The target was a bacterial cytochrome b5, and the binder was an antibody Fv. The site combined the target's N-terminus with nearby strands and loops, offering hydrophobic side chains interspersed with charged ones.

Target sequence: MKVFTKEELSKHNGKNNVLAYIAYKGKVYDVSQSFLWRRGSHQVLHEAGKDLTRELEEAPHGPELLERVPIIGILEPD

Starting Fv: VH: QVQLVQSGAEVAKPGTSVKLSCKASGYTSTINLTQWVKQRPGQGLEWIGTIDDENGNIGYAQKFQGKATLTADKSSKTVYMHLSSLASEDSAVYYCARHETIFRGTQLYWGQGTSVTVSS VL: DIVMTQSHLSMSTSLGDPVSITCKASQDVENFVAWYQQKPGQSPRRLIYSASRRDIGVPDRFTGSGAGTDFTFTISSVQAEDLAVYYCQQVYKSPDTFGGGTKLEIK

Predicted starting complex, target first:
Amino acid sequence: MKVFTKEELSKHNGKNNVLAYIAYKGKVYDVSQSFLWRRGSHQVLHEAGKDLTRELEEAPHGPELLERVPIIGILEPD
Amino acid sequence: QVQLVQSGAEVAKPGTSVKLSCKASGYTSTINLTQWVKQRPGQGLEWIGTIDDENGNIGYAQKFQGKATLTADKSSKTVYMHLSSLASEDSAVYYCARHETIFRGTQLYWGQGTSVTVSS
Amino acid sequence: DIVMTQSHLSMSTSLGDPVSITCKASQDVENFVAWYQQKPGQSPRRLIYSASRRDIGVPDRFTGSGAGTDFTFTISSVQAEDLAVYYCQQVYKSPDTFGGGTKLEIK
């Protein structure tokens, strides 16, 4: 299981053909193929490459967007 | 501190199955990722797979597809590995290891290992 | 699968001497390599992750370096308690494969 820094995570922002990753509660998820991030939530959670723990907890049904999304790593705490 | 306690040694006949357990105790974080590793006598380490006991996400090494089945009981903080169709090459020590996040970084905690002996 | 190759099955050293153990990946794994120590009869212990970062409580004499395909684990001054088998592991791409191990022995 990969260990990411915030800097390493930020490189995976879904732009320029790179994969899109987000972090939630210390786990890193690959959201590149998730249609939920394309259909319902991209306006609120439009920036991959970030720790979105607060944003997902504050959004209605936020954490449910990560159902069946692959876990690929761990985010190292600051 | 987290402690991982694995189930006791198993002696089994070829063609049967066993279910190994790995229980976390003490303080645990939200990571809840447990990996399993095989070590045959006098041999190196083999990665079997990883389970997230929070959401049931599982990844296996191809070699262990159909041989090992990982499950979790979130309420008891216990992860299980079922080994099917046991053969002599399945005789090994099986370790669980758990990732935890603490204030100063991440740590990887290991169980004491469970010995499985397959004998005819 | 990514193959991790430790070219030396064993290495002999004297107490107080430096030792380096190498590991080669079959493809670019960036810095996603960990190093483990396993003493006789014990569970493995991770010493290094992300190629060069020490886990909490790991003494300063243990260091790691490398990126891409070539990785090195170094003990700057070998002590008696360092007698163990050392494994590299890539965590770049599942499955998270280990090297074959290098046994450190004292002359």
């Amino acid at each position: 299981m990969k260990v990411f820094t915030k800097e390493e995570l930020s490189k995976h922002n879904g732009k320029n053909n790179v994969l899109a990753y987000i972090a939630y509660k210390g786990k890193v998820y690959d959201v590149s193929q998730s249609f939920l991030w394309r259909r319902g939530s991209h306006q609120v959670l439009h920036e991959a490459g970030k720790d979105l723990t607060r944003e997902l907890e504050e959004a209605p049904h936020g954490p449910e967007l990560l159902e069946r999304v692959p876990i690929i790593g761990i985010l190292e705490p600051d | 501190q987290v402690q991982l306690v694995q189930s006791g040694a198993e002696v089994a006949k070829p063609g049967t199955s066993v279910k190994l357990s790995c229980k976390a105790s003490g303080y645990t974080s939200t990571i809840n990722l447990t990996q399993w590793v095989k070590q045959r006598p006098g041999q190196g380490l083999e990665w079997i797979g990883t389970i997230d006991d929070e959401n049931g996400n599982i990844g296996y090494a191809q070699k262990f597809q159909g041989k090992a089945t990982l499950t979790a009981d979130k309420s008891s903080k216990t992860v299980y590995m079922h080994l099917s169709s046991l053969a002599s090459e399945d005789s090994a020590v099986y370790y669980c290891a758990r990732h935890e996040t603490i204030f100063r970084g991440t740590q990887l905690y290991w169980g004491q290992g469970t010995s499985v002996t397959v004998s005819s | 699968d990514i193959v991790m190759t430790q070219s030396h099955l064993s290495m002999s050293t004297s107490l107080g001497d430096p030792v380096s153990i190498t590991c080669k990946a079959s493809q670019d794994v960036e810095n996603f390599v960990a190093w483990y120590q396993q003493k006789p009869g014990q569970s493995p212990r991770r010493l290094i992750y992300s190629a060069s970062r020490r886990d909490i409580g790991v003494p300063d004499r243990f260091t790691g370096s490398g990126a891409g395909t070539d990785f090195t684990f170094t003990i700057s001054s070998v002590q008696a308690e360092d007698l163990a088998v050392y494994y590299c592991q890539q965590v770049y791409k599942s499955p998270d494969t280990f090297g074959g191990g290098t046994k450190l022995e004292i002359k």

Every structure and binding outcome here was predicted by computer, and none was measured. Binder residues carry H: or L: for the heavy or light chain, target residues have no prefix, and numbering runs sequentially along each chain rather than by an antibody scheme.

In the starting model, Met1 lay against H:Thr50, H:His99 and L:Val91, with its backbone hydrogen-bonded to L:Asp96. Ile71 met H:Leu33, H:Asp52 and H:Asn57, while Ile74 met H:Ile31 and H:His99. Salt bridges joined H:Asp52 to Lys27 and L:Arg53 to Glu76. Each step was made on the current lead, the best design up to that point.

Step 1 examined H:F103L, and the predicted result was near parity with the starting design, which remained the lead. Either side chain at this CDR-H3 position only grazed Pro77 and Asp78, so the aromatic ring probably contributed little.

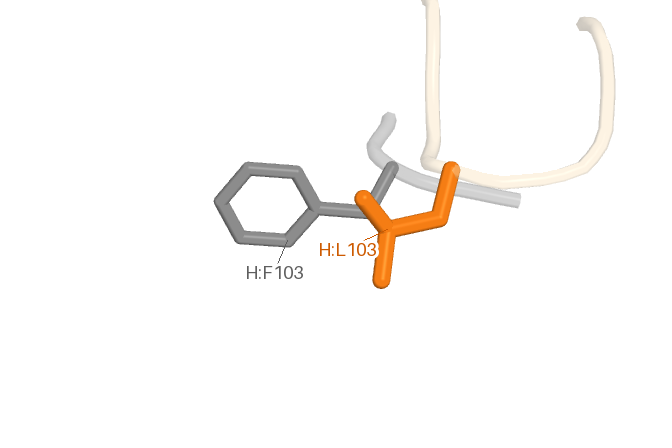
H:F103L, with no target residue near enough to draw; close-ups show the old side chain in gray, the new one in orange and any target residues in blue. Dashes in these pictures mark polar contacts in a single prediction; the discussion ignores those that don't recur across predictions.

In step 2, the modelled affinity of H:I102V seemed about the same as the current lead's, and the substitution was not kept. Valine, one carbon smaller, brushed Pro77 from CDR-H3 as isoleucine had. H:Thr50 lost its contact with Met1 at no evident cost.

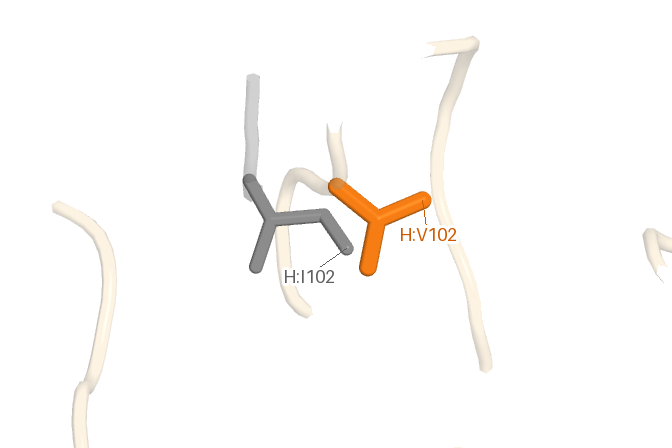
H:I102V, with no target residue close enough to be shown.

Step 3, H:D52Y/L:V91W, brought a large loss in predicted affinity and was discarded. In CDR-H2, H:Asp52 had paired with Lys27 and rested on Ile71, while L:Val91 in CDR-L3 had touched Met1. The variant could not be placed reliably on the target, so its contacts were unknown. Removing the charge could have been responsible, as could forcing a bulky ring into either position.

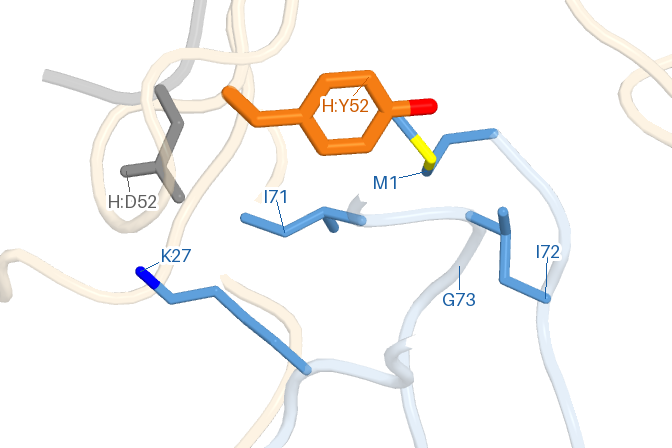
H:D52Y laid onto the earlier design's pose, with Met1, Lys27, Ile71, Ile72 and Gly73.

Put simply, H:F103R/L:F32L in step 4 was predicted to make the binder stick less tightly, and the current lead stood. No trustworthy pose emerged. In CDR-L1, L:Phe32 had lain against Lys2, and a flat ring can cover a lysine's hydrocarbon stem well. Losing that ring may have mattered, although the new positive charge at the peripheral H:103 could not be ruled out.

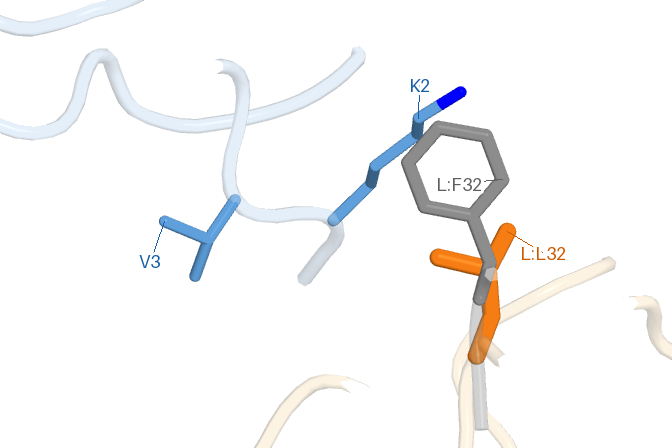
L:F32L beside Lys2 and Val3.

With H:N55S/L:D96E in step 5, the computed interaction gained strength, and both substitutions entered the current lead. In CDR-H2, H:Asn55 had skimmed Tyr29 and Ile71, whereas serine skimmed only Ile71. In CDR-L3, L:Glu96 preserved the hydrogen bond to the Met1 backbone. Its longer arm may have reached that backbone more comfortably, but the contacts did not reveal which substitution helped.

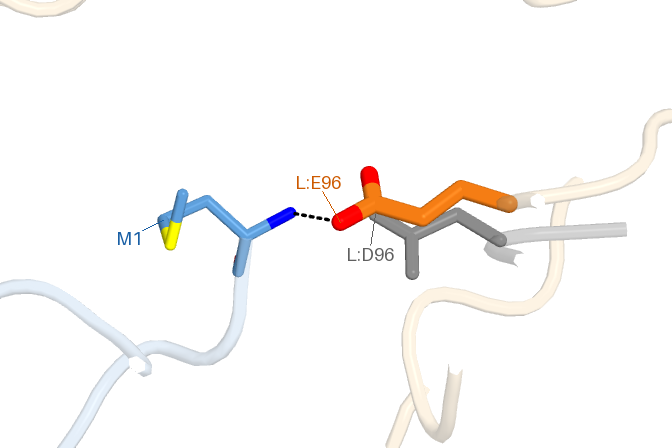
L:D96E next to Met1.

As for H:I31L/L:Y49L in step 6, predicted binding was essentially unaffected, and neither was retained. In CDR-H1, H:Leu31 reproduced the packing on Gly26 and Ile74 and the backbone hydrogen bond to Lys27. In the framework, L:Leu49 still met Val3 but lacked tyrosine's hydrogen bond to Glu76. Elsewhere, L:Phe32 picked up Phe4, and H:Thr30 lost a bond to the Lys25 backbone. These changes were presumably minor or offsetting.

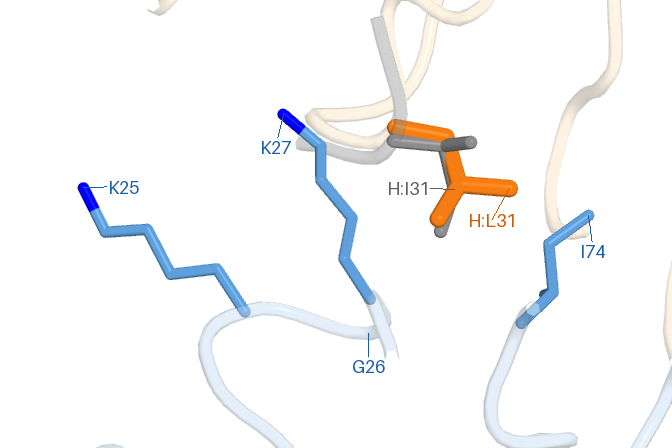
H:I31L among Lys25, Gly26, Lys27 and Ile74.

Step 7 tested H:I102T, and computed binding came out roughly level with the current lead, which stayed in place. Polar threonine made the same glancing contact with Pro77, suggesting that this position did not need to be hydrophobic. A new salt bridge between L:Arg53 and Glu8 brought no apparent benefit.

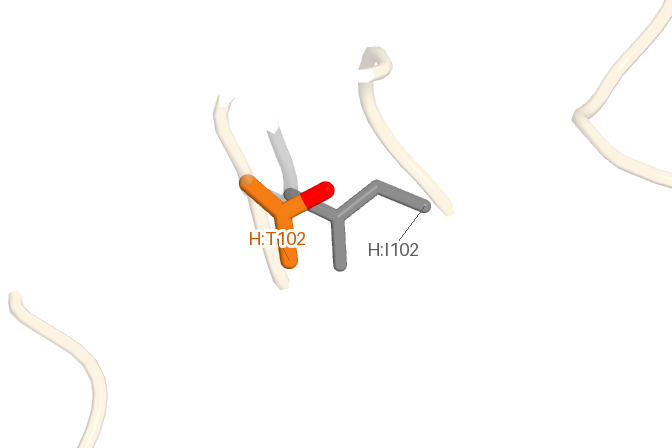
H:I102T, with no target residue within drawing distance.

In step 8, H:T101I/H:F103H appeared to leave modelled affinity much the same and was set aside. H:Ile101 sat against Pro77 as threonine had, plausibly because both are branched at the beta carbon. H:His103 had no consistent target contact, another hint that the light touch on Pro77 and Asp78 was dispensable.

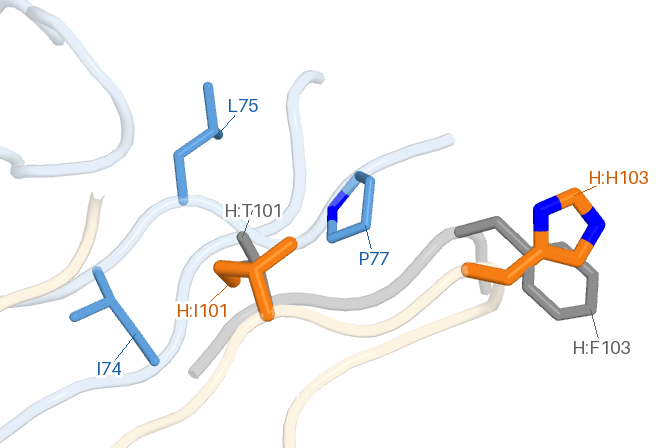
H:T101I/H:F103H with Ile74, Leu75 and Pro77.

Step 9, H:D52I/H:F103M, registered a loss in predicted affinity and was dropped. H:Ile52 still reached Ile71 but gave up both the packing and the salt bridge with Lys27. Its neighbours loosened too: H:Thr30 lost Lys25, H:Ile31 lost Ile74 and H:Leu33 lost Lys27, although L:Phe32 gained Phe4. Because H:Met103 remained as marginal as phenylalanine, removal of the aspartate was the likelier cause.

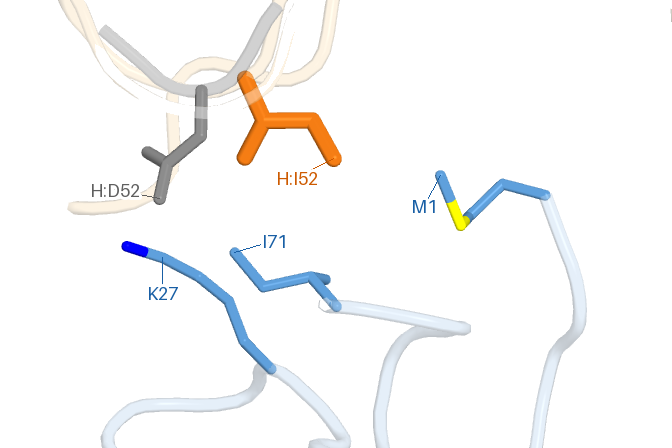
H:D52I with Met1, Lys27 and Ile71.

In plain terms, H:L33D/L:V91N in step 10 was expected to make the binder hold far less tightly, and it was rejected. From CDR-H1, H:Leu33 had pressed against Met1, Lys27 and Ile71, with L:Val91 also covering Met1. The variant had no dependable pose. Burying aspartate or asparagine against nonpolar groups strips away water without replacing its hydrogen bonds, a penalty that could have applied at either position.

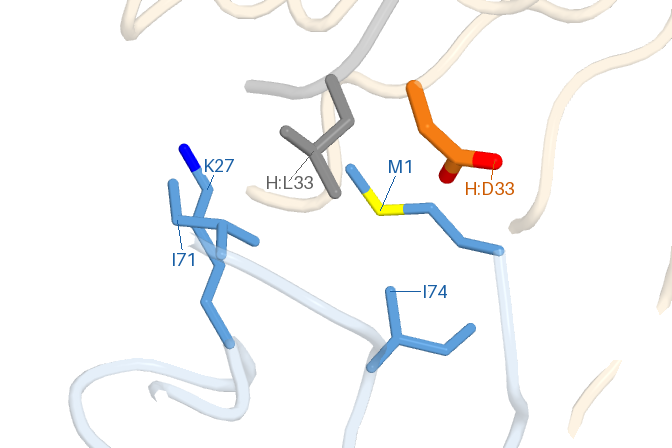
H:L33D amid Met1, Lys27, Ile71 and Ile74.

The modelled interaction of H:I31V/H:H99Y, in step 11, grew stronger, and this variant became the current lead. H:Val31 kept the contacts of isoleucine. In CDR-H3, H:Tyr99 packed against Met1 and Ile74 as histidine had and added a hydrogen bond to the Met1 backbone. H:Leu33 also reached Ile74, while H:Asn57 lost its bond to the Val69 backbone. The larger ring may have filled the space better, though the two substitutions were not separated.

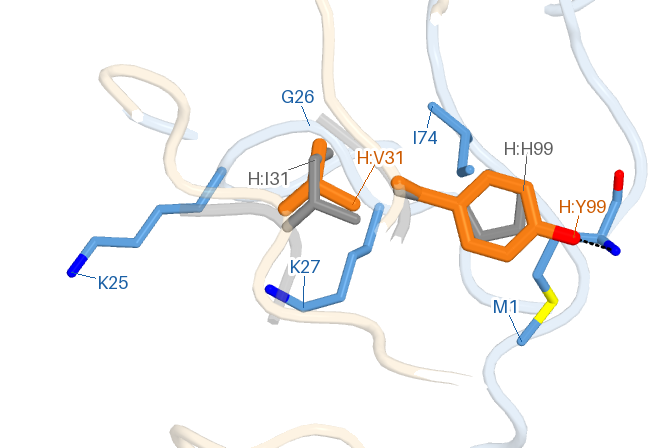
H:I31V/H:H99Y with Met1, Lys25, Gly26, Lys27 and Ile74.

In the case of H:Y99F, step 12, predicted binding improved, and phenylalanine was carried forward. Removing the hydroxyl eliminated the hydrogen bond to Met1 but left the ring against Met1 and Ile74. Around it, H:Thr50 contacted Met1, H:Asn57 recovered its bond to Val69, and L:Val91 formed a backbone hydrogen bond to Lys2. This lone substitution suggested that the hydroxyl had cost more, in lost hydration or in fit, than its bond returned.

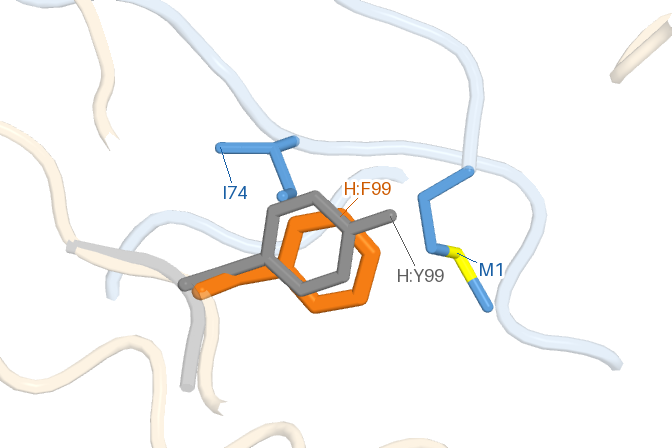
H:Y99F with Met1 and Ile74.

Step 13 examined H:F99H/H:F103G, and the computed result was a loss relative to the current lead, which was retained. Histidine still touched Met1 and Ile74, and glycine grazed only Pro77, but H:Thr30 and H:Val31 lost their backbone hydrogen bonds to Lys27. A smaller, more polar ring probably suited this patch less well, although glycine could also have made CDR-H3 floppier.

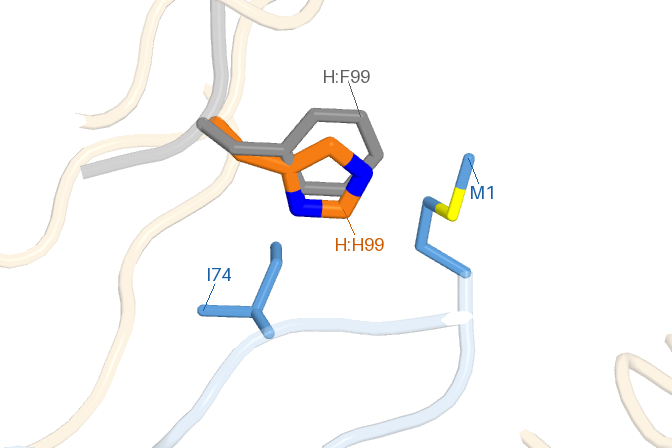
H:F99H alongside Met1 and Ile74.

In step 14, the predicted affinity of H:T30K/L:F32Y seemed little different from the current lead's, so neither was adopted. In CDR-H1, lysine lost threonine's bond to the Lys25 backbone but kept the bond from its own backbone to Lys27, which needs no particular side chain. L:Tyr32 still laid a ring on Lys2, and H:Phe103 settled against Asp78.

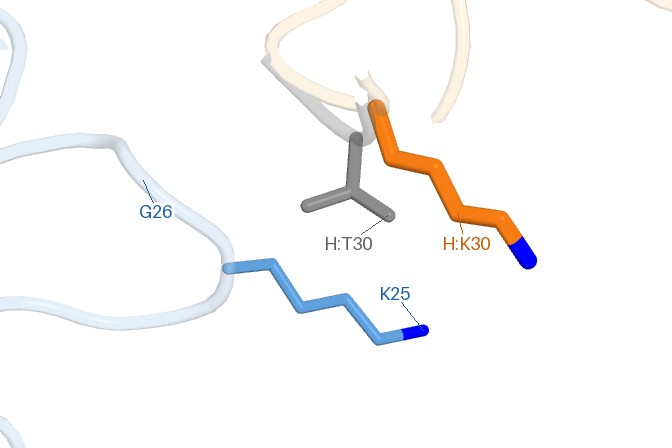
H:T30K near Lys25 and Gly26.

Step 15, H:L33I, gave a loss in computed affinity, and leucine stayed. Leucine had spanned Met1, Lys27, Ile71 and Ile74, whereas its isomer reached only Met1 and Lys27. The backbone bonds from H:Thr30 and H:Val31 to Lys27 also disappeared. With size and hydrophobicity nearly unchanged, shape was the likely explanation, since isoleucine branches closer to the backbone.

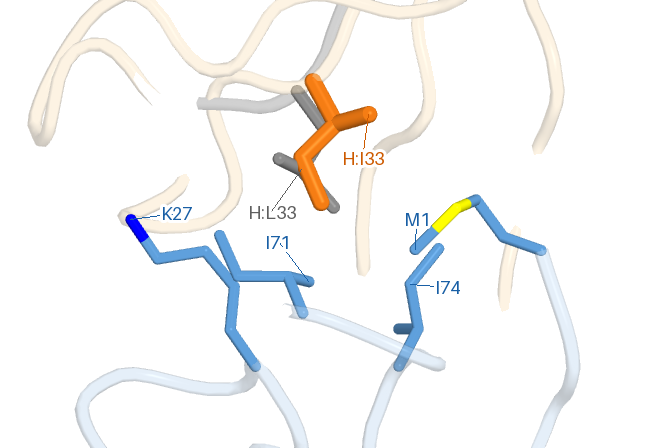
H:L33I among Met1, Lys27, Ile71 and Ile74.

Simply stated, H:L33N/L:Y92W in step 16 was predicted to make the binder stick much less tightly, and it went no further. No reliable pose was available to inspect. Asparagine put a polar amide where leucine had met a largely nonpolar surface, echoing step 10. Tryptophan might also have disturbed CDR-L3, where the backbone of L:Tyr92 had bonded to Lys2.

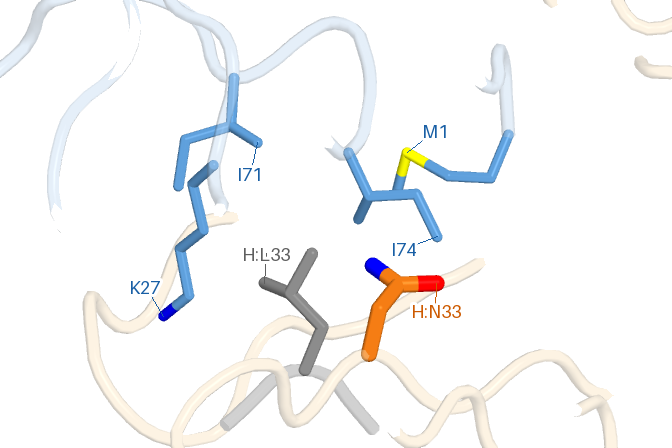
H:L33N with Met1, Lys27, Ile71 and Ile74.

With H:T106V/L:S94N in step 17, the modelled interaction strengthened, and the pair joined the current lead. In CDR-H3, valine replaced threonine's hydroxyl with a methyl group, keeping Val3 and adding Ile74. Neither residue at L:94 held a steady target contact, so better hydrophobic packing was the more plausible, though unproven, cause. The gain came despite the loss of hydrogen bonds from L:Tyr49 to Glu76 and from the L:Val91 backbone to Lys2.

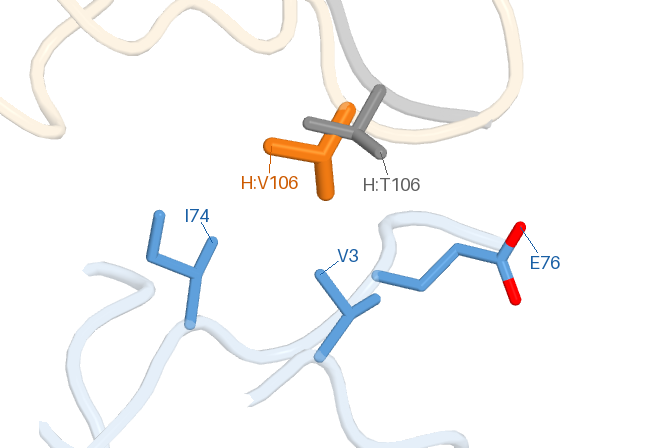
H:T106V beside Val3, Ile74 and Glu76.

As for H:T101I/L:Y92D in step 18, predicted binding suffered, and the current lead was unchanged. H:Ile101 contacted Ile74 as well as Pro77, and L:Asp92 added a salt bridge to its backbone bond with Lys2. H:Thr30 gained a bond to Lys25, H:Val31 met Gly26 and H:Val106 met Glu76. Against all this, H:Thr30 and H:Val31 lost their backbone bonds to Lys27. Since H:T101I had been tolerated in step 8, the aspartate was a reasonable suspect, but the contacts did not settle the cause.

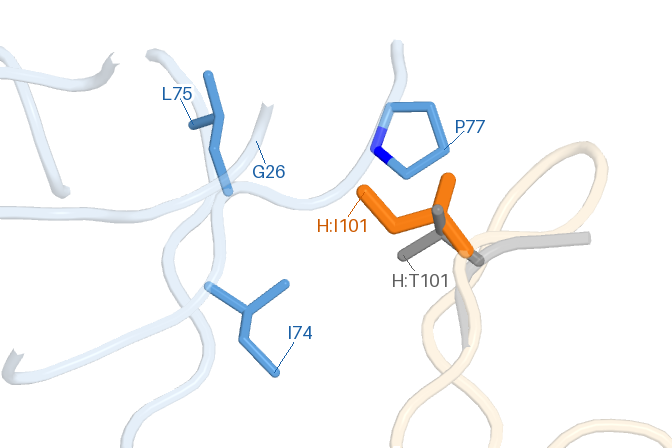
H:T101I with Gly26, Ile74, Leu75 and Pro77.

The best design was therefore the lead from step 17, which differed from the start by H:I31V/H:N55S/H:H99F/H:T106V/L:S94N/L:D96E. Its interface was modelled with confidence, and its predicted binding was far better than that of the starting Fv.

Final Fv: VH: QVQLVQSGAEVAKPGTSVKLSCKASGYTSTVNLTQWVKQRPGQGLEWIGTIDDESGNIGYAQKFQGKATLTADKSSKTVYMHLSSLASEDSAVYYCARFETIFRGVQLYWGQGTSVTVSS VL: DIVMTQSHLSMSTSLGDPVSITCKASQDVENFVAWYQQKPGQSPRRLIYSASRRDIGVPDRFTGSGAGTDFTFTISSVQAEDLAVYYCQQVYKNPETFGGGTKLEIK

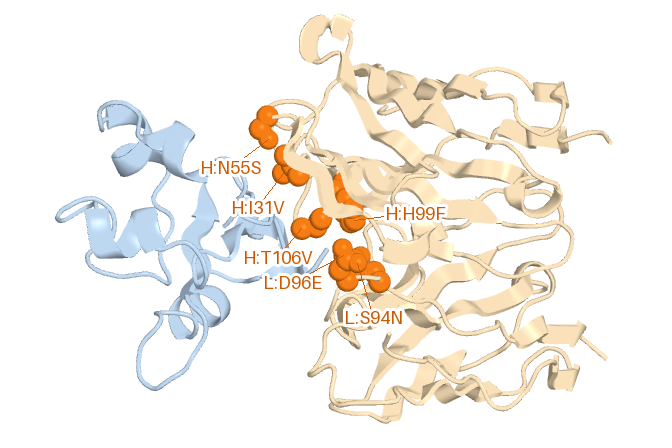
The whole final complex, with the target in pale blue, the binder in pale orange and the side chains that differ from the start as orange spheres.

Overall, the predictions favored well-fitted nonpolar side chains over Met1, Val3, Ile71 and Ile74. The clearest preferences were leucine over isoleucine at H:33 and phenylalanine over tyrosine at H:99, with paired substitutions lending support to valine at H:106 and L:91. Around that core, they favored aspartate at H:52 facing Lys27, an acid at L:96 (possibly best as glutamate) for the Met1 backbone, an aromatic ring at L:32 against Lys2, and a CDR-H1 backbone able to bond to Lys27. H:102 and H:103 lay at the margin and accepted several replacements without benefit.

The changes to avoid, though mostly seen in pairs, were polar residues at H:33, bulky or polar ones at L:91, loss of the charge at H:52 and perhaps replacement of L:Tyr92. An extra hydrogen bond or salt bridge did not reliably improve predicted binding, and the fit of the hydrophobic core appeared to matter more.